# Fitting a helical minibinder to a thioredoxin surface

How does a binder grip a surface where exposed hydrophobic side chains sit beside polar groups? Covering the former releases water and is generally favorable, but covering the latter removes hydrogen bonds that may need replacing. This is the problem posed by our target, a thioredoxin family protein from Microbulbifer.

Target sequence: MSSSDYWEPYSAERLETARSEGRAVLANMTAAWCITCLMNEKAVLSSTEVSDALERLNVVALKGDWTNQDPRISELLAKYGRTSVPLYLLYPADGGDAKILPQILSQDDLLQELENAVDSPLSTGVTQ

We begin with a minibinder of 81 residues in three helices.

Starting sequence: SEEDEQIVRNMLANVEEFDKYLEEKLPERARKKTRRVLRRFRRRFRRMLESGDSTIEGLIIKAKAFAAILIEVLELVKEES

Folding the sequences together gives this model.
């Protein structure tokens, strides 16, 4: 229904705005011909559990459409050592580095990663 | 074109990654028949992808069809549990 409408278009500007607001960001680099992307969208990203979690945790969801190989998306892929999609990046709310999520998504794992991204791990003083 | 060929290579890599995923995740109680049917279907789809229309629109249609099948496979695996 409307459970997969939470995506905003990716841009570097929108990403930086969301991060400056202290929000975690789920960035989804995808393409309409990408089979793994389509499977992940239907099986995981469109679920009510994920949309509810994104809303509850105030996570900004950004979709980069690489169907026509937009060079701005290609640039982001290259930054993370990728030549193609999918690429799922989770930017933590505390402003730390993005975490690269697995190419084949698990709903339970994604929900846990979203919680972790908002809980802001301490960068500090307590060791391993 | 080279970009279209890269898209097809990416799609074939997706098929191989999912194939490996199924072998790791398919429960032991899944019937041998289910595995055989899926393997045959994937081979036919790969051949169709390699020999058919290479336009982006055509590739999107094929990608959607294959993704829908993969989701049905996952549902069958759950039902076999």
């Amino acid at each position: 229904m409307s459970s997969s409408d939470y995506w905003e278009p990716y841009s570097a500007e929108r990403l930086e705005t969301a991060r400056s607001e202290g929000r975690a960001v789920l960035a989804n680099m995808t393409a309409a011909w990408c089979i793994t992307c389509l499977m992940n969208e239907k099986a995981v990203l469109s679920s009510t559990e994920v949309s509810d979690a994104l809303e509850r945790l105030n996570v900004v969801a950004l979709k980069g459409d690489w169907t026509n190989q937009d060079p701005r998306i290609s640039e982001l892929l290259a930054k993370y050592g990728r030549t193609s999609v999918p690429l799922y990046l989770l930017y933590p709310a505390d402003g730390g580095d993005a975490k690269i999520l697995p190419q084949i998504l698990s709903q339970d794992d994604l929900l846990q990663e979203l919680e972790n991204a908002v809980d802001s791990p301490l960068s500090t003083g307590v060791t391993q | 074109s080279e970009e279209d060929e890269q898209i097809v290579r990416n799609m074939l890599a997706n098929v191989e990654e999912f194939d490996k995923y199924l072998e790791e995740k398919l429960p032991e109680r899944a019937r041998k028949k289910t595995r055989r049917v899926l393997r045959r279907f994937r081979r036919r789809f790969r051949r169709m992808l390699e020999s058919g229309d290479s336009t982006i629109e055509g590739l999107i249609i094929k990608a959607k069809a294959f993704a829908a099948i993969l989701i049905e496979v996952l549902e069958l695996v759950k039902e076999e549990s």

All structures and outcomes here are computed predictions, and none has been tested by experiment. Mutations are always in the binder, and each mutant is built on and compared with the baseline, the best design so far.

## 1. L74W

How does L74W, in helix 3, affect the binder's affinity for the target?

Result: There is no discernible effect on predicted affinity. L74 only grazes target M39, and tryptophan finds no lasting contact, so its extra surface apparently goes unused. The starting design remains the baseline.

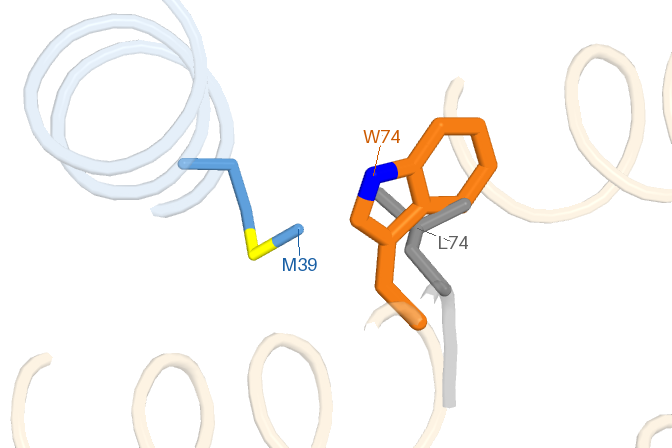
L74W beside target M39, with the old side chain in gray, the new one in orange and the target in blue. In every panel, a dashed line is a polar contact in that particular model; the text counts only contacts that most of the models share.

## 2. I60L

Would I60L, in helix 3, disrupt binding to the target?

Result: Yes, predicted binding is severely disrupted. I60 rests against target A32 and W33, whereas the leucine mutant cannot be placed reliably on the target. The two side chains are isomers, which suggests that shape matters here: isoleucine branches closer to the backbone. I60 stays.

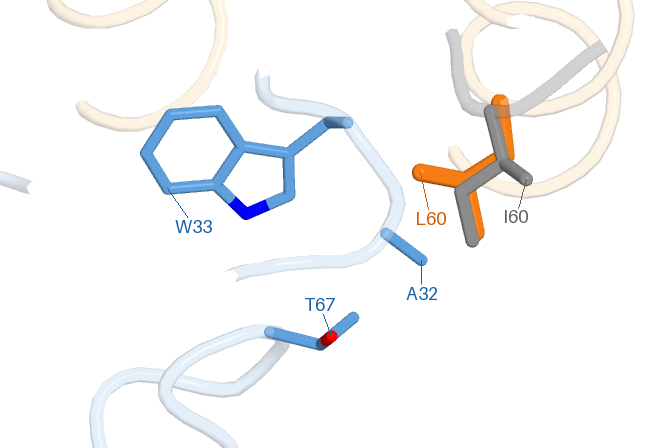
I60L with target A32, W33 and T67.

## 3. I71L

Does the same swap farther along helix 3, I71L, make the binder less effective?

Result: No, it is predicted to be about equally effective. I71 lies against target K42, and leucine keeps that contact while also reaching target M39. This position seems to accept either shape, and the added contact brings no clear benefit. The baseline is unchanged.

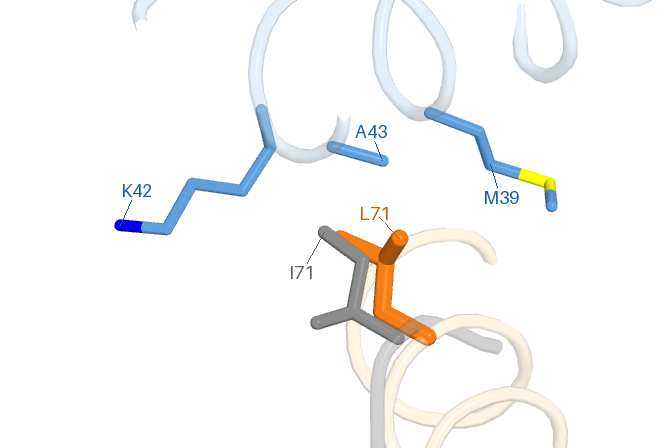
I71L with target M39, K42 and A43.

## 4. N14Q

Which better describes the helix 1 mutant N14Q: a stronger binder than the baseline, or a weaker one?

Result: A stronger binder, in the prediction. N14 forms a hydrogen bond to the backbone of target I35. Glutamine bonds to the backbone of both I35 and T36, at the start of a target helix, and also fits against target C34 and T36. Its extra methylene probably brings the amide within better reach of these partners. N14Q enters the baseline.

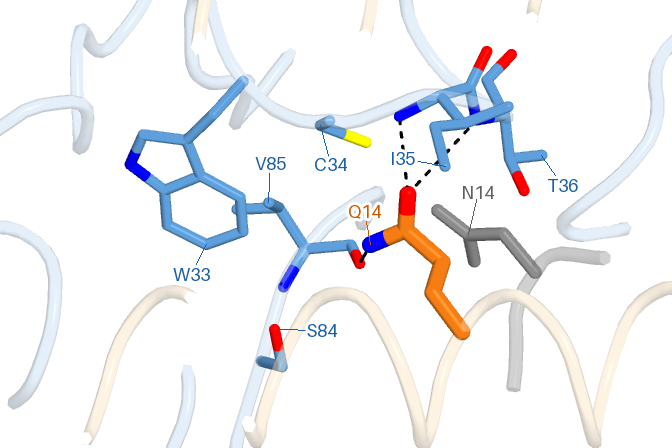
N14Q among target W33, C34, I35, T36, S84 and V85.

## 5. L74W with Q14

With Q14 in place, what does L74W do to affinity?

Result: Predicted affinity decreases. Tryptophan, like leucine, only brushes target M39, while binder Q14 loses its packing against target T36. The bulky ring may nudge the binder enough to disturb a contact that the starting design did not have. L74 stays.

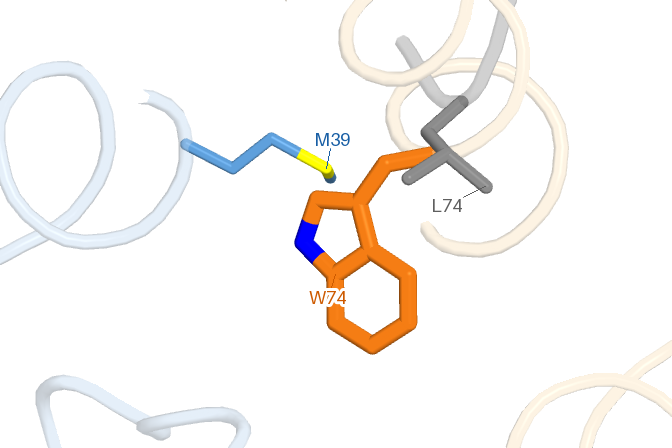
L74W on the Q14 baseline, next to target M39.

## 6. L74A

Would shrinking the same side chain, with L74A, disrupt binding?

Result: Yes, and the predicted loss is large. Alanine gives up leucine's light touch on target M39, but so faint a contact hardly explains the outcome. Leucine may also support neighboring side chains in the binder. The baseline keeps it.

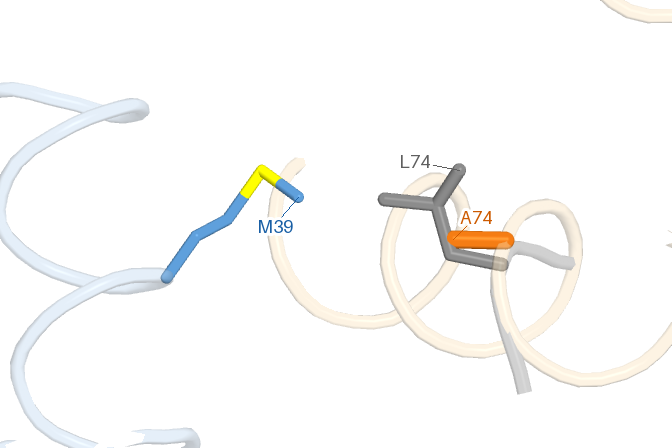
L74A near target M39.

## 7. Q14L

Does Q14L render the binder less effective at binding the target?

Result: Yes, it is predicted to be far less effective. Glutamine hydrogen-bonds to the backbone of target I35 and T36; with leucine, no trustworthy binding arrangement emerges. Leucine is similar in size but has no polar tip, so it would probably shield those backbone groups from water without offering them a partner. Q14 is retained.

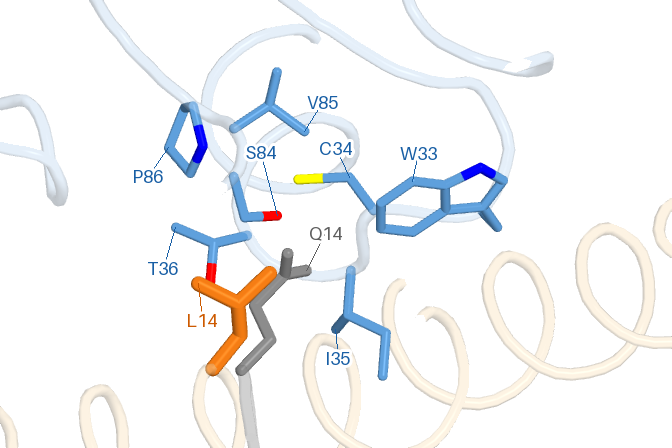
Q14L with nearby target residues, including C34, I35 and T36.

## 8. M11F

Is M11F, in helix 1, a stronger binder than the baseline or a weaker one?

Result: A much weaker one, as modelled. M11 lies against target W33, but phenylalanine meets target I35 instead. Binder L74 gains packing on target M39, while binder Q14, F45 and L70 lose theirs on target T36, I35 and M39, respectively. A rigid ring apparently cannot fill flexible methionine's place without unsettling the interface. The mutation is dropped.

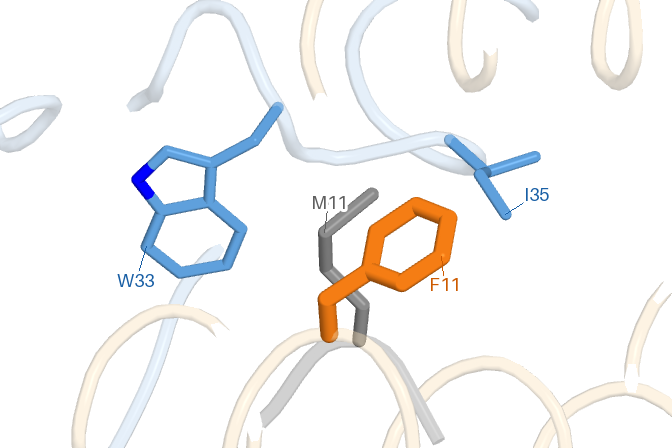
M11F with target W33 and I35.

## 9. I7A, I71L and L74R

What happens to affinity when I7A in helix 1 is combined with I71L and L74R in helix 3?

Result: Predicted affinity falls sharply. I7 packs against target W33 and Q69, which alanine scarcely reaches. L71 keeps target M39 and K42 and adds A43. R74 trades a faint contact with target M39 for packing on A43 and a hydrogen bond to the backbone of target L105. Binder E3 also gains a backbone hydrogen bond with target Q69.

New contacts, then, do not guarantee a better design. Uncovering target W33 is a plausible cost, and I71L alone is neutral in mutant 3, but the effects of I7A and L74R cannot be separated. None is kept.

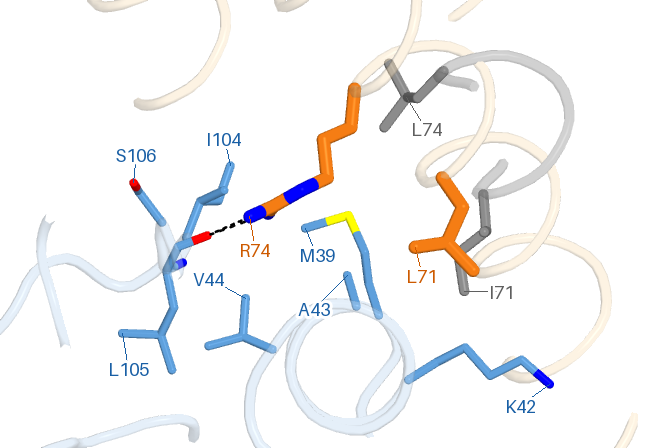
I71L and L74R with target residues including M39, K42, A43 and L105.

## 10. M11A

Would M11A disrupt binding to the target?

Result: Yes, binding is predicted to weaken. Alanine still contacts target W33, but binder Q14 no longer packs against target T36. A methyl group presumably fills less of the space beside the tryptophan and steadies helix 1 less well. M11 remains.

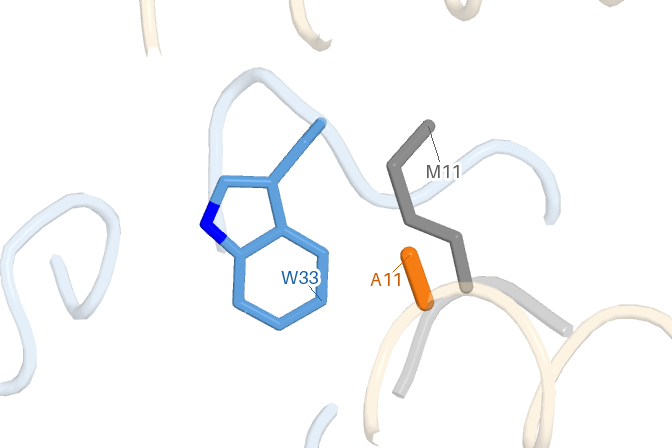
M11A beside target W33.

## 11. M11Y

Does M11Y leave the binder less effective?

Result: Yes, far less effective in the prediction. Like phenylalanine, tyrosine leaves target W33 for I35. Again binder L74 gains target M39, while binder Q14 and F45 lose their packing on target T36 and I35. The three substitutions together suggest that position 11 needs both length and flexibility, with a ring costing more than a gap. The baseline stands.

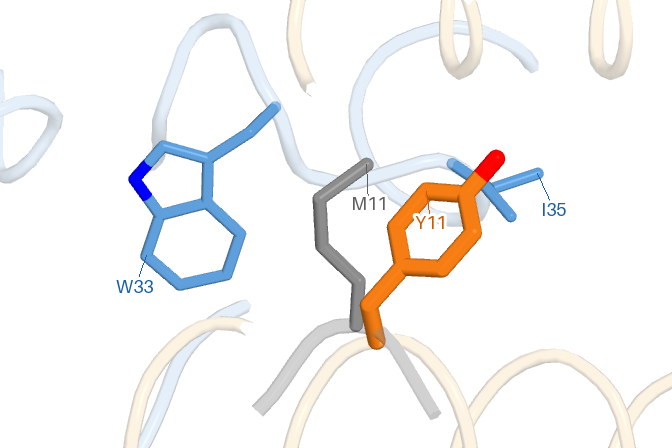
M11Y with target W33 and I35.

## 12. N10A, Q14E and F66Y

Which describes the mutant with N10A and Q14E in helix 1 and F66Y in helix 3: stronger than the baseline, or weaker?

Result: It is predicted to be a stronger binder. A10 keeps the contact with target W33, and Y66 keeps that with target I35. E14 preserves the hydrogen bonds to the backbone of target I35 and T36, adds one to the T36 side chain, and packs against C34 and I35 where glutamine meets C34 and T36. Binder L74 also settles onto target M39.

Why might this help? The first turn of a helix exposes backbone NH groups and carries a partial positive charge, a natural fit for a carboxylate. Alanine also favors a helix more than asparagine does. Both explanations are plausible, but no single mutation can take the credit. All three join the baseline.

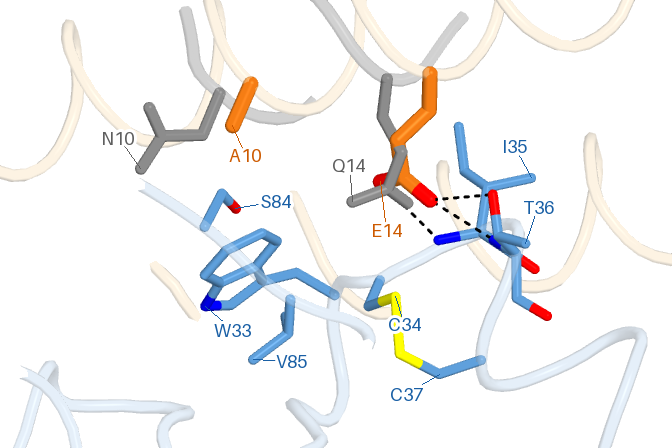
Q14E and N10A with target residues including W33, C34, I35 and T36.

## 13. L70Q

How does L70Q, in helix 3, affect affinity for the target?

Result: Predicted affinity increases. Leucine and glutamine both lie against target M39, so the contacts do not explain the gain. Perhaps the position is partly exposed, letting glutamine pack with its methylenes while its amide meets water. L70Q is carried forward.

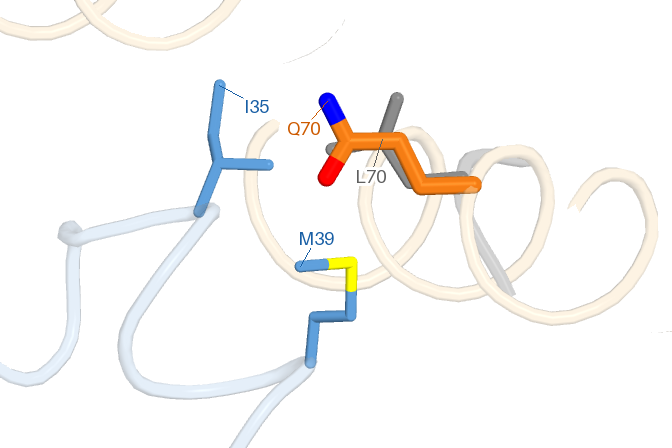
L70Q with target I35 and M39.

## 14. E14K

Would reversing the charge at position 14, with E14K, disrupt binding?

Result: Yes, modelled binding suffers greatly. Glutamate hydrogen-bonds to target I35 and T36, whereas the lysine mutant has no dependable placement. An ammonium group cannot accept hydrogen bonds and is probably unwelcome at the positive end of a helix. This fits the pattern at position 14, where the better side chains all offer an oxygen acceptor. E14 stays.

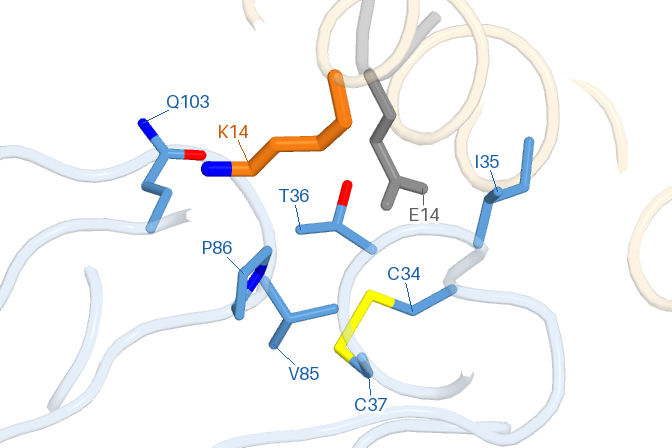
E14K laid onto the earlier design's pose, near target C34, I35, T36 and C37.

## 15. E3D

Does E3D, near the start of helix 1, render the binder less effective?

Result: No, it is expected to bind about equally well. Either acid only skims target Q69, so shortening this peripheral side chain seems to matter little. Binder A67 picks up a contact with target M39 without evident benefit. The baseline keeps E3.

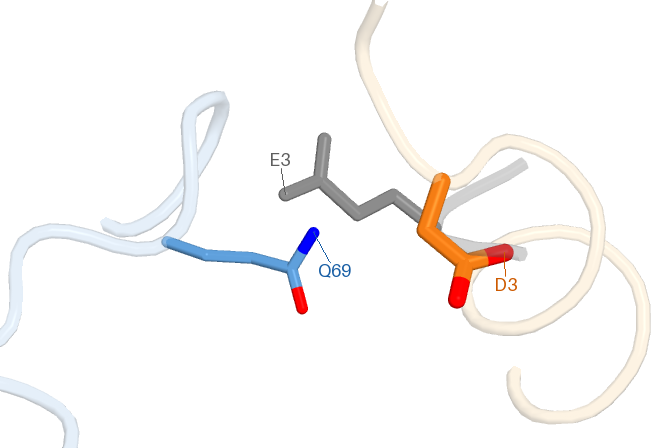
E3D near target Q69.

## 16. Y21R, A63M and Y66K

Do Y21R in helix 1 and A63M and Y66K in helix 3 make a stronger binder or a weaker one?

Result: A far weaker one, by prediction. In the baseline, Y21 meets target I104, A63 meets target W33 and Y66 meets target I35; the mutant's position is too uncertain to assign contacts. Charges facing isoleucines could be costly, as could crowding the tryptophan with methionine, but the causes cannot be separated. All three are discarded.

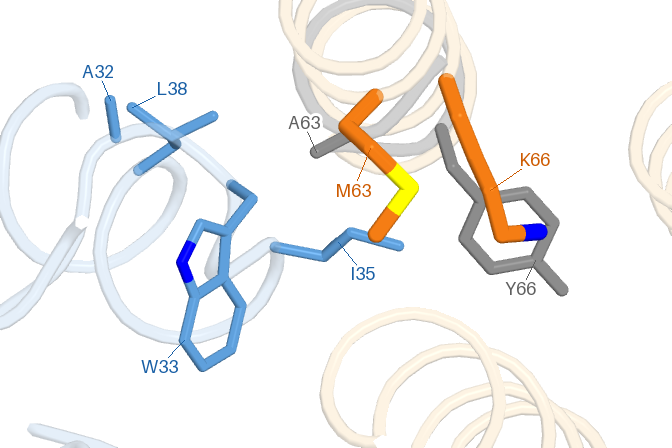
A63M and Y66K with target A32, W33, I35 and L38.

## 17. V15I, F18M and A67K

What is the effect on affinity of V15I and F18M in helix 1, together with A67K in helix 3?

Result: Computed affinity drops steeply. Beforehand, V15 lightly touches target I35, F18 rests on target M39 and A67 on target L38. Afterward, no convincing complex is predicted. A long, charged lysine may not fit where alanine meets leucine, though the lost ring or the larger residue at 15 could also contribute. The baseline is unchanged.

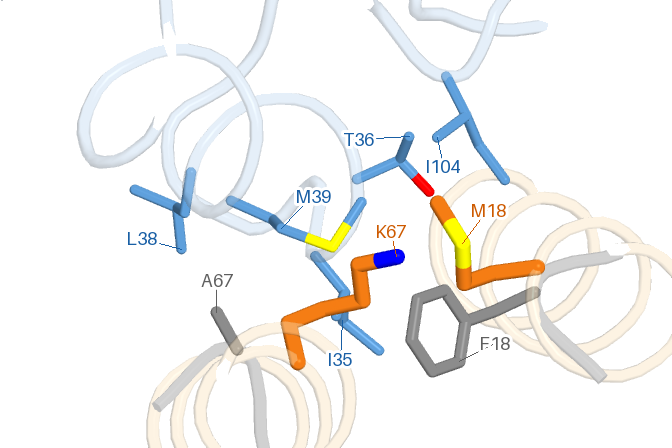
A67K and F18M laid onto the earlier design's pose, with target I35, T36, L38, M39 and I104.

## 18. I7H

Would I7H, in helix 1, disrupt binding to the target?

Result: Yes, predicted binding is much poorer. Histidine keeps isoleucine's contact with target W33 and adds a hydrogen bond to target Q69, while binder A63 gains target I35. These contacts do not account for the loss. One possibility is that a polar ring covers the tryptophan less favorably, and the new hydrogen bond merely replaces one with water. I7 stays.

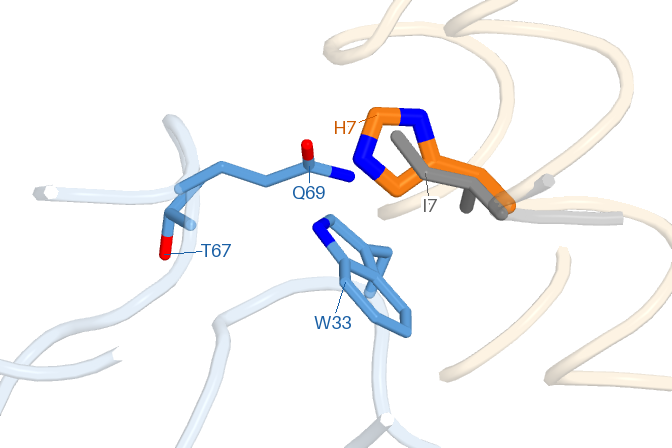
I7H with target W33, T67 and Q69.

## 19. E17Y, I60K and Q70L

Do E17Y in helix 1 and I60K and Q70L in helix 3 make the binder less effective?

Result: Yes, it is predicted to be less effective. E17 hardly reaches target I104, whereas tyrosine packs against both Q103 and I104, and binder F18 gains I104 too. K60 keeps target A32 but loses W33, and L70 contacts target M39 as glutamine does. Q70L undoes the gain of mutant 13, so it probably contributes, and uncovering W33 may add to the cost. The effect of E17Y alone is unknown. None is adopted.

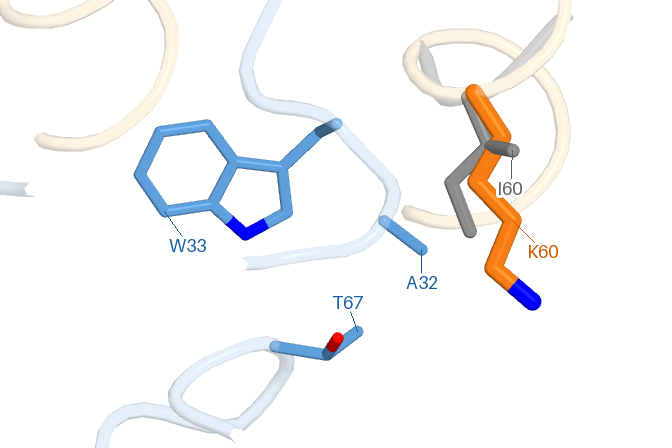
I60K with target A32, W33 and T67.

## The final design

The best design is mutant 13, which ranks far above the start and has a confidently predicted interface. It carries N10A, N14E (by way of glutamine), F66Y and L70Q.

Final sequence: SEEDEQIVRAMLAEVEEFDKYLEEKLPERARKKTRRVLRRFRRRFRRMLESGDSTIEGLIIKAKAYAAIQIEVLELVKEES

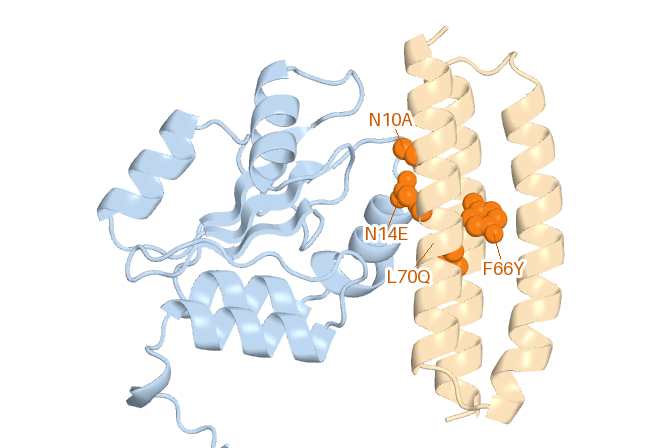
The final complex, with the target in pale blue, the binder in pale orange and the side chains that differ from the start as orange spheres.

## What does this target want from a binder?

The predictions favor a hydrogen-bond acceptor at binder position 14, reaching the backbone of target I35 and T36. Glutamine improves on asparagine, and glutamate, accompanied by A10 and Y66, does better still. Leucine and lysine fare very badly.

Around target W33, they favor a close-fitting nonpolar cover made of binder I7, A10, M11, I60 and A63. Shape appears to count as much as hydrophobicity: phenylalanine, tyrosine or alanine at 11, leucine at 60 and histidine at 7 are all disfavored.

Elsewhere, the preferred design sets the aromatic F45 and Y66 against target I35, F18 against target M39 and Y21 against target I104, with the small A67 against target L38. Mutants that bring positive charges into this patch do poorly, though only combinations are tested. Beside target M39, the predictions favor glutamine at 70, either isoleucine or leucine at 71, and leucine at 74. They give no reason to trade this fit for additional contacts at the rim.